Student: The target here is a DUF4019 domain-containing protein from Acidobacteriota, possibly one domain of it. Its sequence is: MPAGAQTVLDASIEDIDAGRYEKLYQEAADEWRQSATLEQSETTLRTLHEKLGSVRVRDFETAREEQTSTAPIPGHSLIVIYQTSFERGRGMETFTLVEHGGRWYLARYFVSSTALK
Student: The starting binder is a 94-residue minibinder: MSKRAKELRKLFLEMLEKAKKNPELLEELFSEFLEIAAEVLEEEEDEEDKEVIEYYRNLAIFLLEASKFYPGDQEYFDVARDALYKKEKEEEEQ

Folding the sequences together gives this model.
Amino acid sequence: MPAGAQTVLDASIEDIDAGRYEKLYQEAADEWRQSATLEQSETTLRTLHEKLGSVRVRDFETAREEQTSTAPIPGHSLIVIYQTSFERGRGMETFTLVEHGGRWYLARYFVSSTALK
Amino acid sequence: MSKRAKELRKLFLEMLEKAKKNPELLEELFSEFLEIAAEVLEEEEDEEDKEVIEYYRNLAIFLLEASKFYPGDQEYFDVARDALYKKEKEEEEQ
């Protein structure tokens, strides 16, 4: 994993775990801010925390580097996946990082879990 | 691992291959997988096997969500396949 991407991923994880959602949003990629408002993003992240609770264990699953011209996030990106145990369930955390102008940004974050139903 | 849990893994792989060839089928296939897996989970008594079945269910949810976010991108199929094989290897090594 590129060092710059690892730094952004680690910072993003810390912000999520600490509930610093506005900081996460303001530092995110343009693609994120174009798809959702701050209020929508904070509501989504807060709801995830309310339903799942705090993270107990985050197990790295995979990272896949991609270069595309036509994807919803075109360009140089990384898809990073964790298998995560929360207080109230297990799920997959998916981070999409994008490189713009030699710098990395978090472009998407979502959690896939039967516990969110 | 129970026979039914092994059958679910086989079904997941079969549906995954079909969806890779025909991505428009992904939602139908993995929605059906979730229904079948929920029934197997209800009847499963072994806690380790329940955990494996939930892992497969979360992986199916991942595919359904990824397909909605990235409808032209097939990278998530490879992620799911690799996760399934990694889970199988972990179980065999125990």

Student: What does the site look like?

Tutor: It is mostly the face of a sheet. Target residues I79, I81, M92, T94 and F110 form a greasy patch, with charged residues around it: R64, R90, R108 and K117 are positive, E61 and E66 negative. The binder covers it with helix 3, helix 4 and the loop between them. F62 of the binder sits on the greasy patch, while D82 pairs with target R64. All the structures and binding outcomes we discuss come from computation; none has been measured in a lab.

Student: Start with F69L. What does F69 do beforehand?

Tutor: F69 is near the end of the binder's helix 3, packed against target R108 and F110. The swap keeps the side chain greasy but makes it smaller and removes the ring. It is predicted to boost binding, so F69L is carried forward into the current lead. L69 still packs on F110 but drops R108, and nearby Y70 loses a hydrogen bond to T96. Those contacts don't explain the gain.

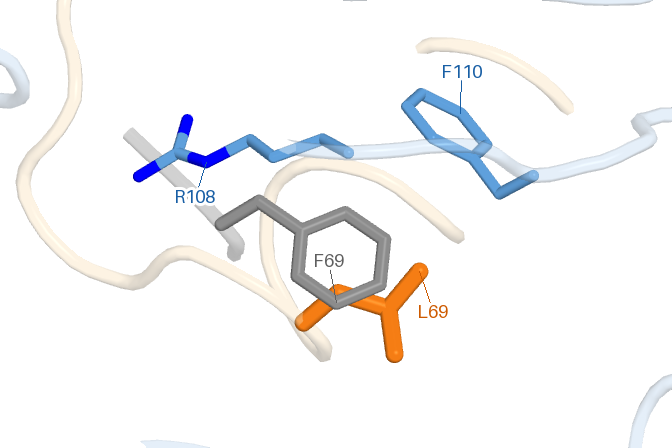
F69L on the binder, with the old side chain gray, the new one orange and target residues R108 and F110 blue. These views use one predicted model apiece and draw its polar contacts as dashes; the text counts only contacts that most of the models share.

Student: Next comes E65A/Y70H. What is at stake there?

Tutor: E65, on helix 3, packs on target F110 and forms a salt bridge with K117. Y70, in the loop, packs on R108 and F110. Together the swaps are predicted to diminish binding greatly, so the lead stays as it was. A65 touches only S112. H70 keeps both of its neighbors and adds a hydrogen bond to R108, yet R57 and N58 lose contact with T114. Alanine's small, uncharged side chain may be part of the problem, but the pair can't be split.

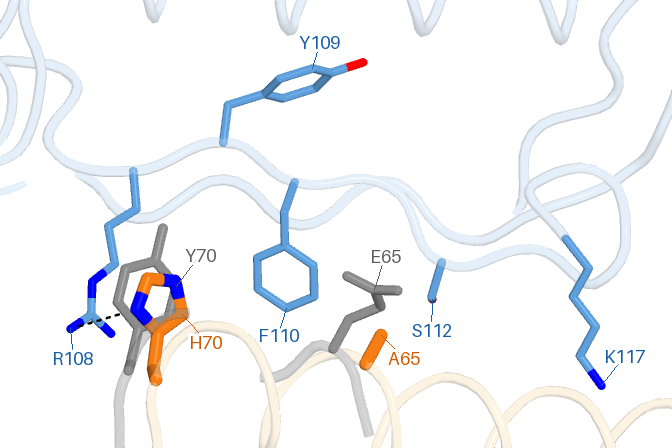
E65A/Y70H on the binder, beside target residues R108, F110, S112 and K117.

Student: What if position 65 stays polar, as in E65N alone?

Tutor: That also gives up the negative charge facing K117, but keeps a side chain that can hydrogen-bond. Predicted affinity is essentially unchanged, and the current lead stands. N65 still packs on F110, and hydrogen-bonds to S112 and to the backbone of V111. Those new bonds probably make up for the lost salt bridge.

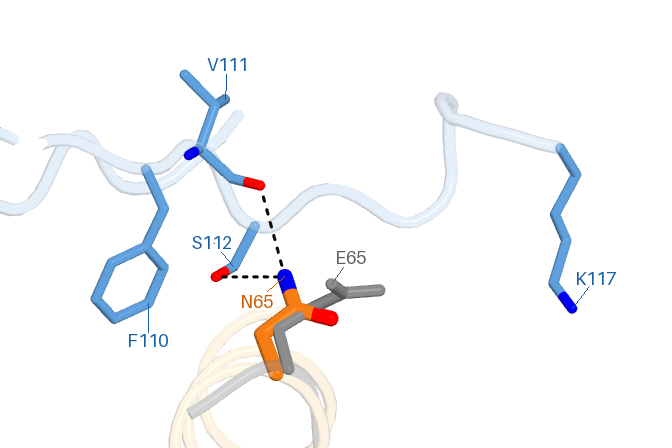
E65N on the binder, beside target residues F110, V111, S112 and K117.

Student: And L69A, at the position that changed first?

Tutor: L69 has one partner on the target, F110. With the swap, predicted affinity decreases sharply, and L69 stays in the lead. A69 makes no lasting contact with the target, and neighboring A66 also comes away from F110. Since this swap is alone, the effect belongs to position 69: alanine is probably too small to fill the space against F110.

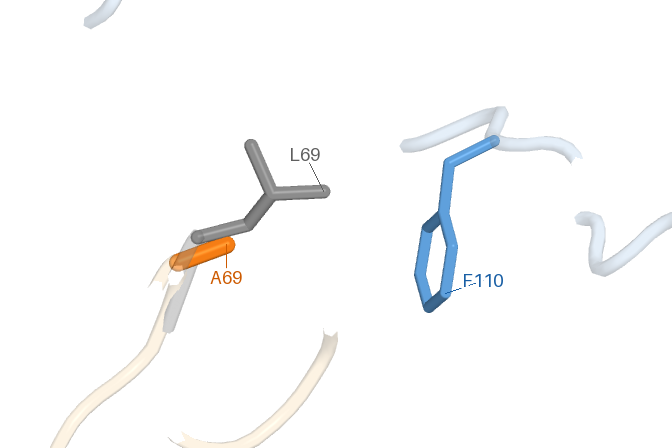
L69A on the binder, beside target residue F110.

Student: Now N58G/K86N. What do the old residues hold?

Tutor: N58, in the middle of helix 3, hydrogen-bonds to the backbone of target R90 and T114 and packs on M92. K86, on helix 4, hydrogen-bonds to the backbone of target E61. Removing all that makes almost no difference to predicted binding, and the lead is kept. G58 only grazes M92, and N86 only grazes T62. E65 and V79 pick up contacts with S112 and R64, but whether those compensate, or one swap offsets the other, the contacts don't say.

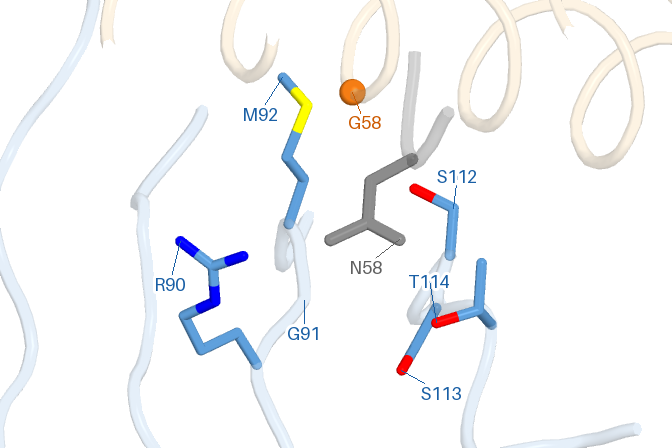
N58G on the binder, beside target residues R90, M92, S112 and T114.

Student: What about A66Y, putting a big ring where there is a small side chain?

Tutor: A66 sits on helix 3 and packs on target F110. The predicted result is level with the current lead, which therefore doesn't change. Y66 stays on F110 and gains a hydrogen bond to R108. Meanwhile N58 lets go of M92 and F62 lets go of I81, so the new contacts may simply be paid for by lost ones.

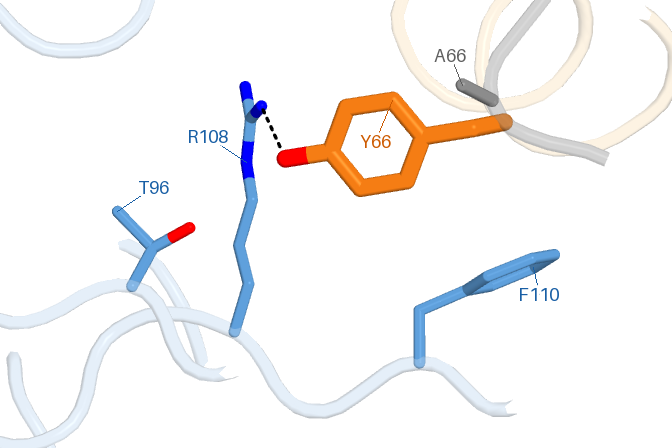
A66Y on the binder, beside target residues T96, R108 and F110.

Student: Then N58H/Y70W. Both new residues carry rings.

Tutor: Yes. N58 brings its backbone hydrogen bonds to R90 and T114, and Y70 its packing on R108 and F110. The pair is predicted to diminish binding by a wide margin, and neither swap is adopted. The model doesn't settle on a reliable placement for the binder, so there are no new contacts to read, and the blame can't be divided.

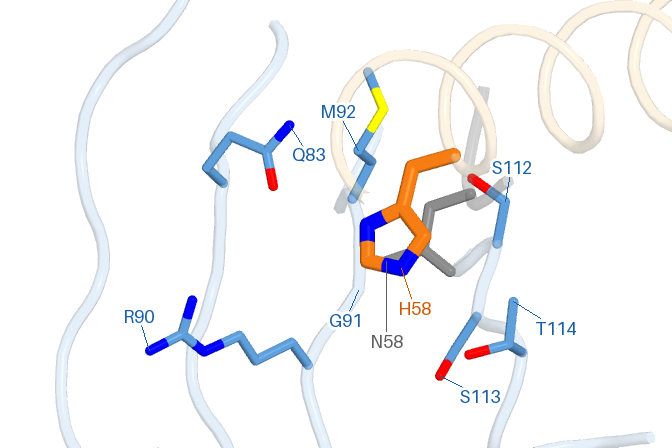
N58H on the binder, beside target residues R90, M92, S112 and T114.

Student: Next, I61E/E75V: one position gains a negative charge and the other loses one.

Tutor: I61, on helix 3, packs on target S112, S113, T114 and K117. E75, at the start of helix 4, packs on I79 and forms a salt bridge with R108. Predicted affinity increases, and both swaps join the current lead. E61 of the binder now forms a salt bridge with K117 while still packing on S113 and T114. V75 packs on E66 and I79. Opposite charges at K117 plausibly help, but the round doesn't show which swap matters more.

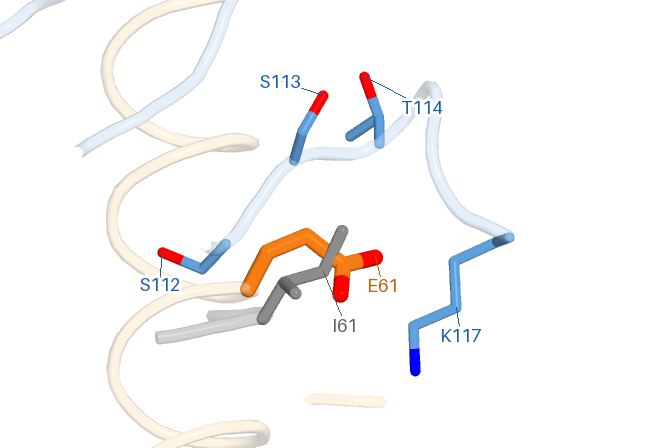
I61E on the binder, beside target residues S112, S113, T114 and K117.

Student: From that lead, what happens with Y70Q/V79K?

Tutor: Y70 packs on R108 and F110, and V79, on helix 4, packs on R64, I79 and I81. The swaps are predicted to weaken binding severely, so the lead is unchanged. Again there is no trustworthy pose to inspect. One likely factor is that K79 would put a positive charge near R64 and beside two greasy isoleucines, though Y70Q may be just as costly.

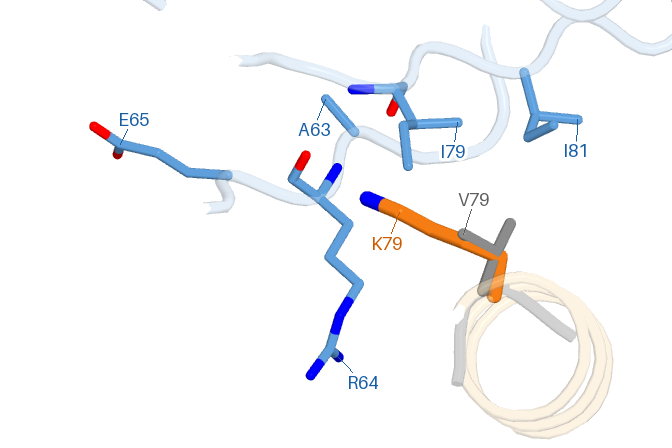
V79K laid onto the earlier design's pose, beside target residues R64, I79 and I81.

Student: How about Y55D/Y70K, which trades two tyrosines for charges?

Tutor: Y55, on helix 3, hydrogen-bonds to target E61 and packs on E61 and Q83. Y70 has its usual partners, R108 and F110. Predicted affinity decreases, and both tyrosines stay. The charges do find partners: D55 pairs with R90, and K70 pairs with E66, while also reaching T70 and P72 of the target. But D73 loses its salt bridge with R108. The new charge pairs probably don't replace the packing of the two rings.

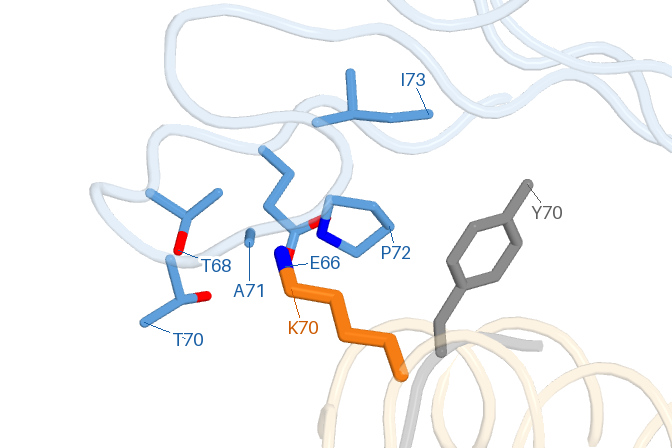
Y70K on the binder, with the old binder laid onto the new pose, beside target residues E66, T70 and P72.

Student: V79I is a much gentler swap. Does the extra carbon matter?

Tutor: V79 already touches R64, I79 and I81. The prediction barely moves, so V79 remains in the lead. I79 of the binder packs on the same three target residues, which fits a swap between two greasy side chains of similar size.

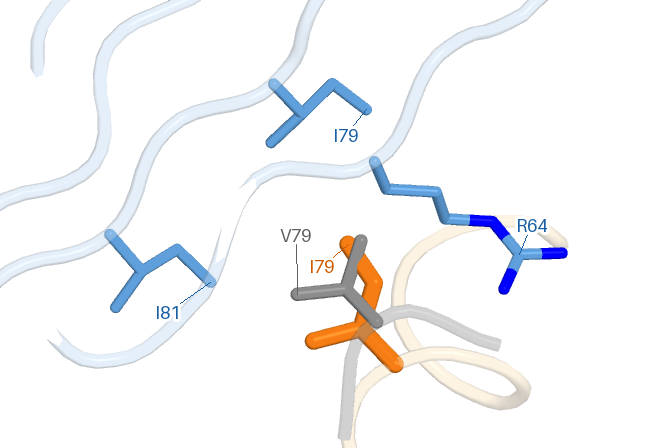
V79I on the binder, beside target residues R64, I79 and I81.

Student: Now R57P. R57 seems to have only one partner.

Tutor: It does: R57 packs on target T114 from the middle of helix 3. Yet the swap is predicted to diminish binding drastically, and it is dropped. P57 hardly meets T114, and E61, A66 and Y70 of the binder each lose a contact. Proline fits poorly inside a helix, so the likely harm is to the helix that carries much of the interface, rather than to one contact.

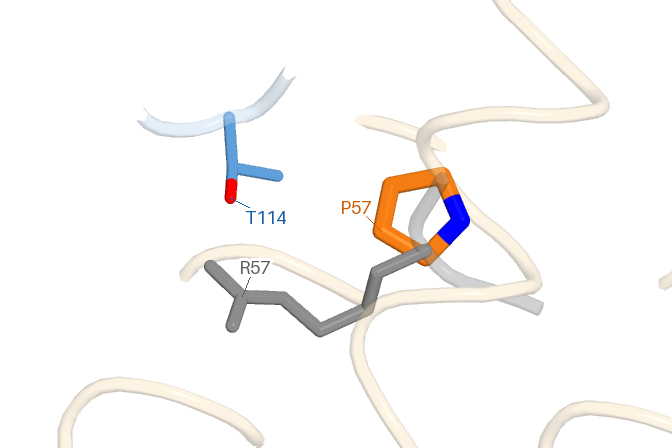
R57P on the binder, beside target residue T114.

Student: Back to position 61, with E61Y.

Tutor: In the current lead, binder E61 packs on S113, T114 and K117 and forms the salt bridge with K117. Predicted affinity falls with tyrosine there, so E61 is kept. Y61 still packs on S113 and T114 but has no contact with K117. Losing the charge pair without gaining a new partner is a reasonable explanation.

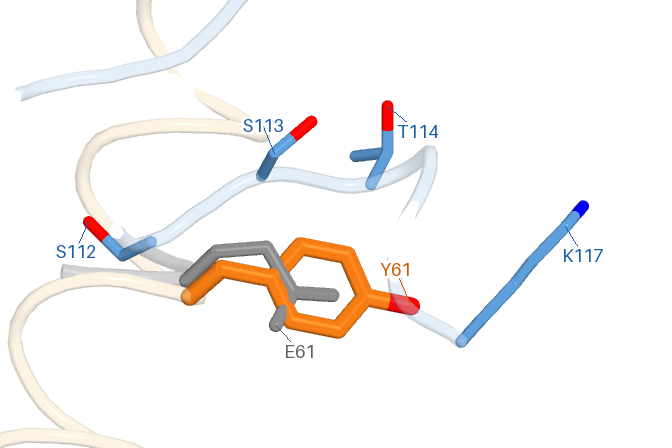
E61Y on the binder, beside target residues S113, T114 and K117.

Student: And E61Q/V79I, which removes the charge but keeps the length?

Tutor: Here predicted binding holds steady, and the lead doesn't change. Q61 packs on S112, S113 and T114 without touching K117, and I79 keeps V79's three partners. V79I alone was also neutral, so glutamine is probably tolerated at 61. The salt bridge, then, seems useful but not essential when a polar side chain of similar size replaces it.

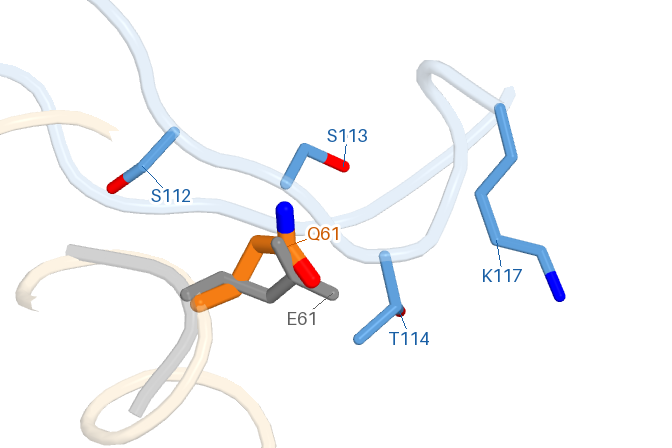
E61Q on the binder, beside target residues S112, S113, T114 and K117.

Student: Next is F62Y/V79F, at the greasy center.

Tutor: F62 packs on I81, M92, T94 and F110, and V79 on R64, I79 and I81. The pair is predicted to cost a great deal of affinity, so neither is taken up. Y62 loses T94. F79 turns to E61, T62, I81 and M92 of the target, leaving R64 and I79. A polar hydroxyl in a greasy patch is a plausible fault, but F79's shift could matter as much.

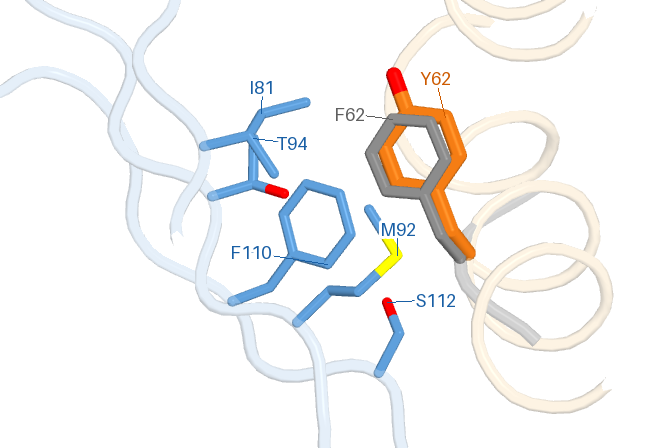
F62Y on the binder, beside target residues I81, M92, T94 and F110.

Student: What about E61N/A83Q?

Tutor: Binder E61 holds S113, T114 and K117, while A83, on helix 4, packs on the target's own E61. Predicted affinity decreases, and the lead stands. N61 hydrogen-bonds to the backbone of S113 and packs on T114, but misses K117. Q83 gains a hydrogen bond to target E61. Asparagine is shorter than glutamate or glutamine, which may explain the loss, though A83Q could contribute.

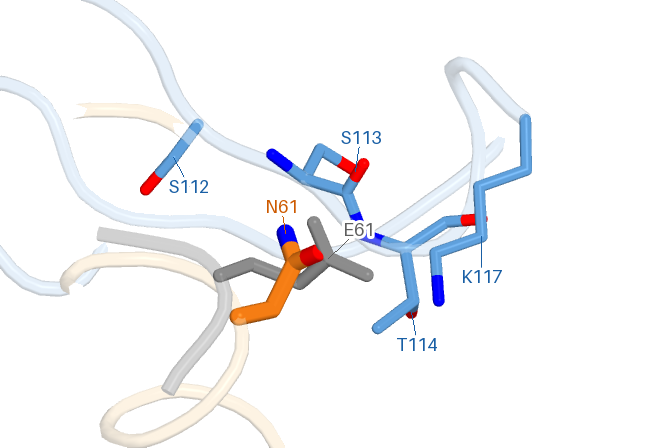
E61N on the binder, beside target residues S112, S113, T114 and K117.

Student: Then Y55N/N58K, two neighbors on helix 3.

Tutor: Y55 holds target E61 and Q83, and N58 hydrogen-bonds to the backbone of T114. The swaps are predicted to diminish binding, so both old residues remain. N55 just brushes Q83, and K58 lies near R90, where two positive charges repel. That repulsion likely hurts, as does the loss of the tyrosine, but their shares are unknown.

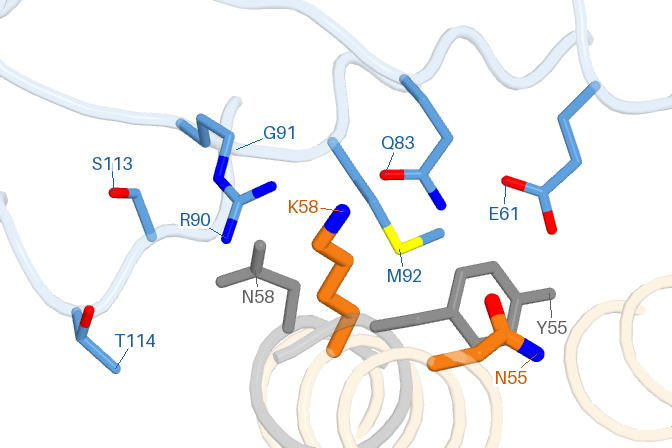
Y55N/N58K on the binder, beside target residues E61, Q83, R90 and T114.

Student: Y70H returns, now as Y70H/V75L.

Tutor: Y70 packs on R108 and F110, and V75 on E66 and I79. Predicted affinity drops steeply, and the lead is untouched. H70 moves to P72 and I73 of the target, while L75 keeps its partners and adds R64. Since L75 loses nothing directly, the suspicion falls on losing the tyrosine, but this pairing can't prove it.

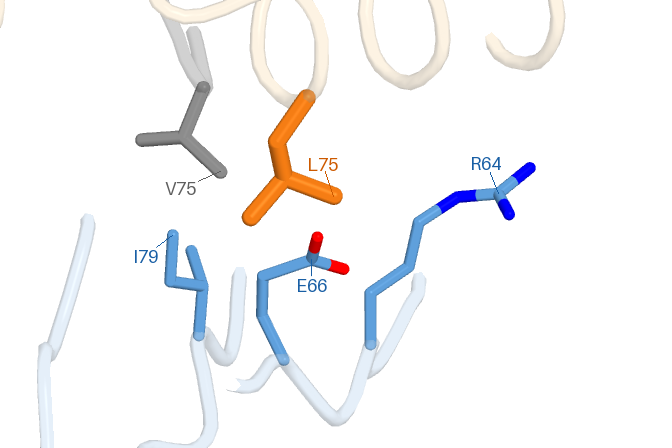
V75L on the binder, beside target residues R64, E66 and I79.

Student: And F62Y/D82E?

Tutor: F62 has its four greasy-patch partners, and D82, on helix 4, forms a salt bridge with R64. This pair too is predicted to bind far more weakly, so it is set aside. E82 keeps the salt bridge. Y62 again loses T94, and Y70 comes off F110. F62Y is common to two steep losses, so its added polarity is the likelier culprit, though it was never tried alone.

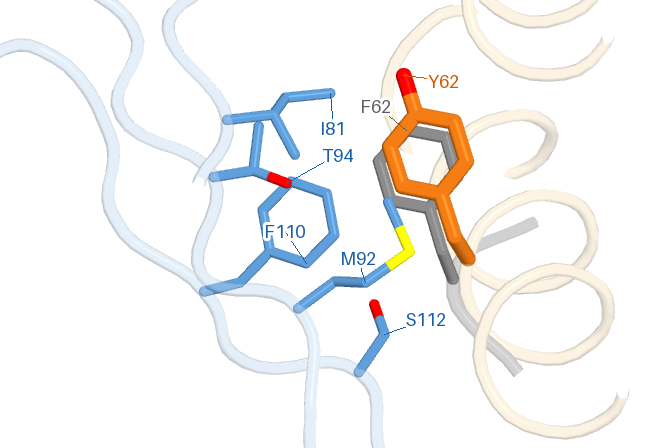
F62Y on the binder, beside target residues I81, M92, T94 and F110.

Student: So which design finishes as the best?

Tutor: The one carrying F69L, I61E and E75V, predicted to bind far better than the starting design.
Its sequence is: MSKRAKELRKLFLEMLEKAKKNPELLEELFSEFLEIAAEVLEEEEDEEDKEVIEYYRNLAEFLLEASKLYPGDQVYFDVARDALYKKEKEEEEQ

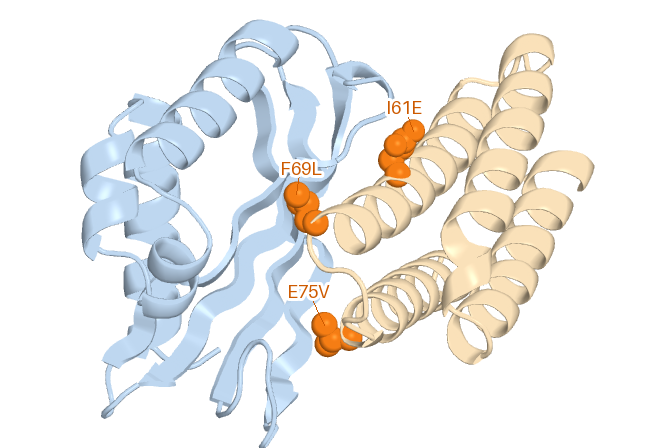
The whole final complex, with the target pale blue, the binder pale orange and the side chains that differ from the start shown as orange spheres.

Student: What does this target want from a binder?

Tutor: The predictions favor a greasy core on helix 3. Position 69 wants a mid-sized greasy side chain: leucine is favored over phenylalanine, and alanine is too small. Position 62 is best left as phenylalanine, and 79, on helix 4, accepts valine or isoleucine. Lysine and phenylalanine at 79 appeared only in losing pairs.

Student: And the tyrosines?

Tutor: Keep Y70 against R108 and F110. Histidine, tryptophan, glutamine and lysine all came with predicted losses, though always alongside another swap. Y55 deserves similar caution, since aspartate and asparagine also failed only in pairs.

Student: Where does polarity belong?

Tutor: Around the rim. Position 61 suits glutamate near K117, and probably glutamine; tyrosine does worse, and asparagine did in a pair. Position 65 accepts glutamate or asparagine. D78 and D82 pair with R64, and D73 with R108, which makes them sensible to keep, though they are hardly tested. Position 66 tolerates alanine or tyrosine.

Student: And what should a designer avoid?

Tutor: Proline at 57 within helix 3, shrinking 69, and probably polar groups in the greasy patch or positive charges near R64 and R90. Contacts alone are not a score, either: N58G/K86N gives up several hydrogen bonds with little predicted change.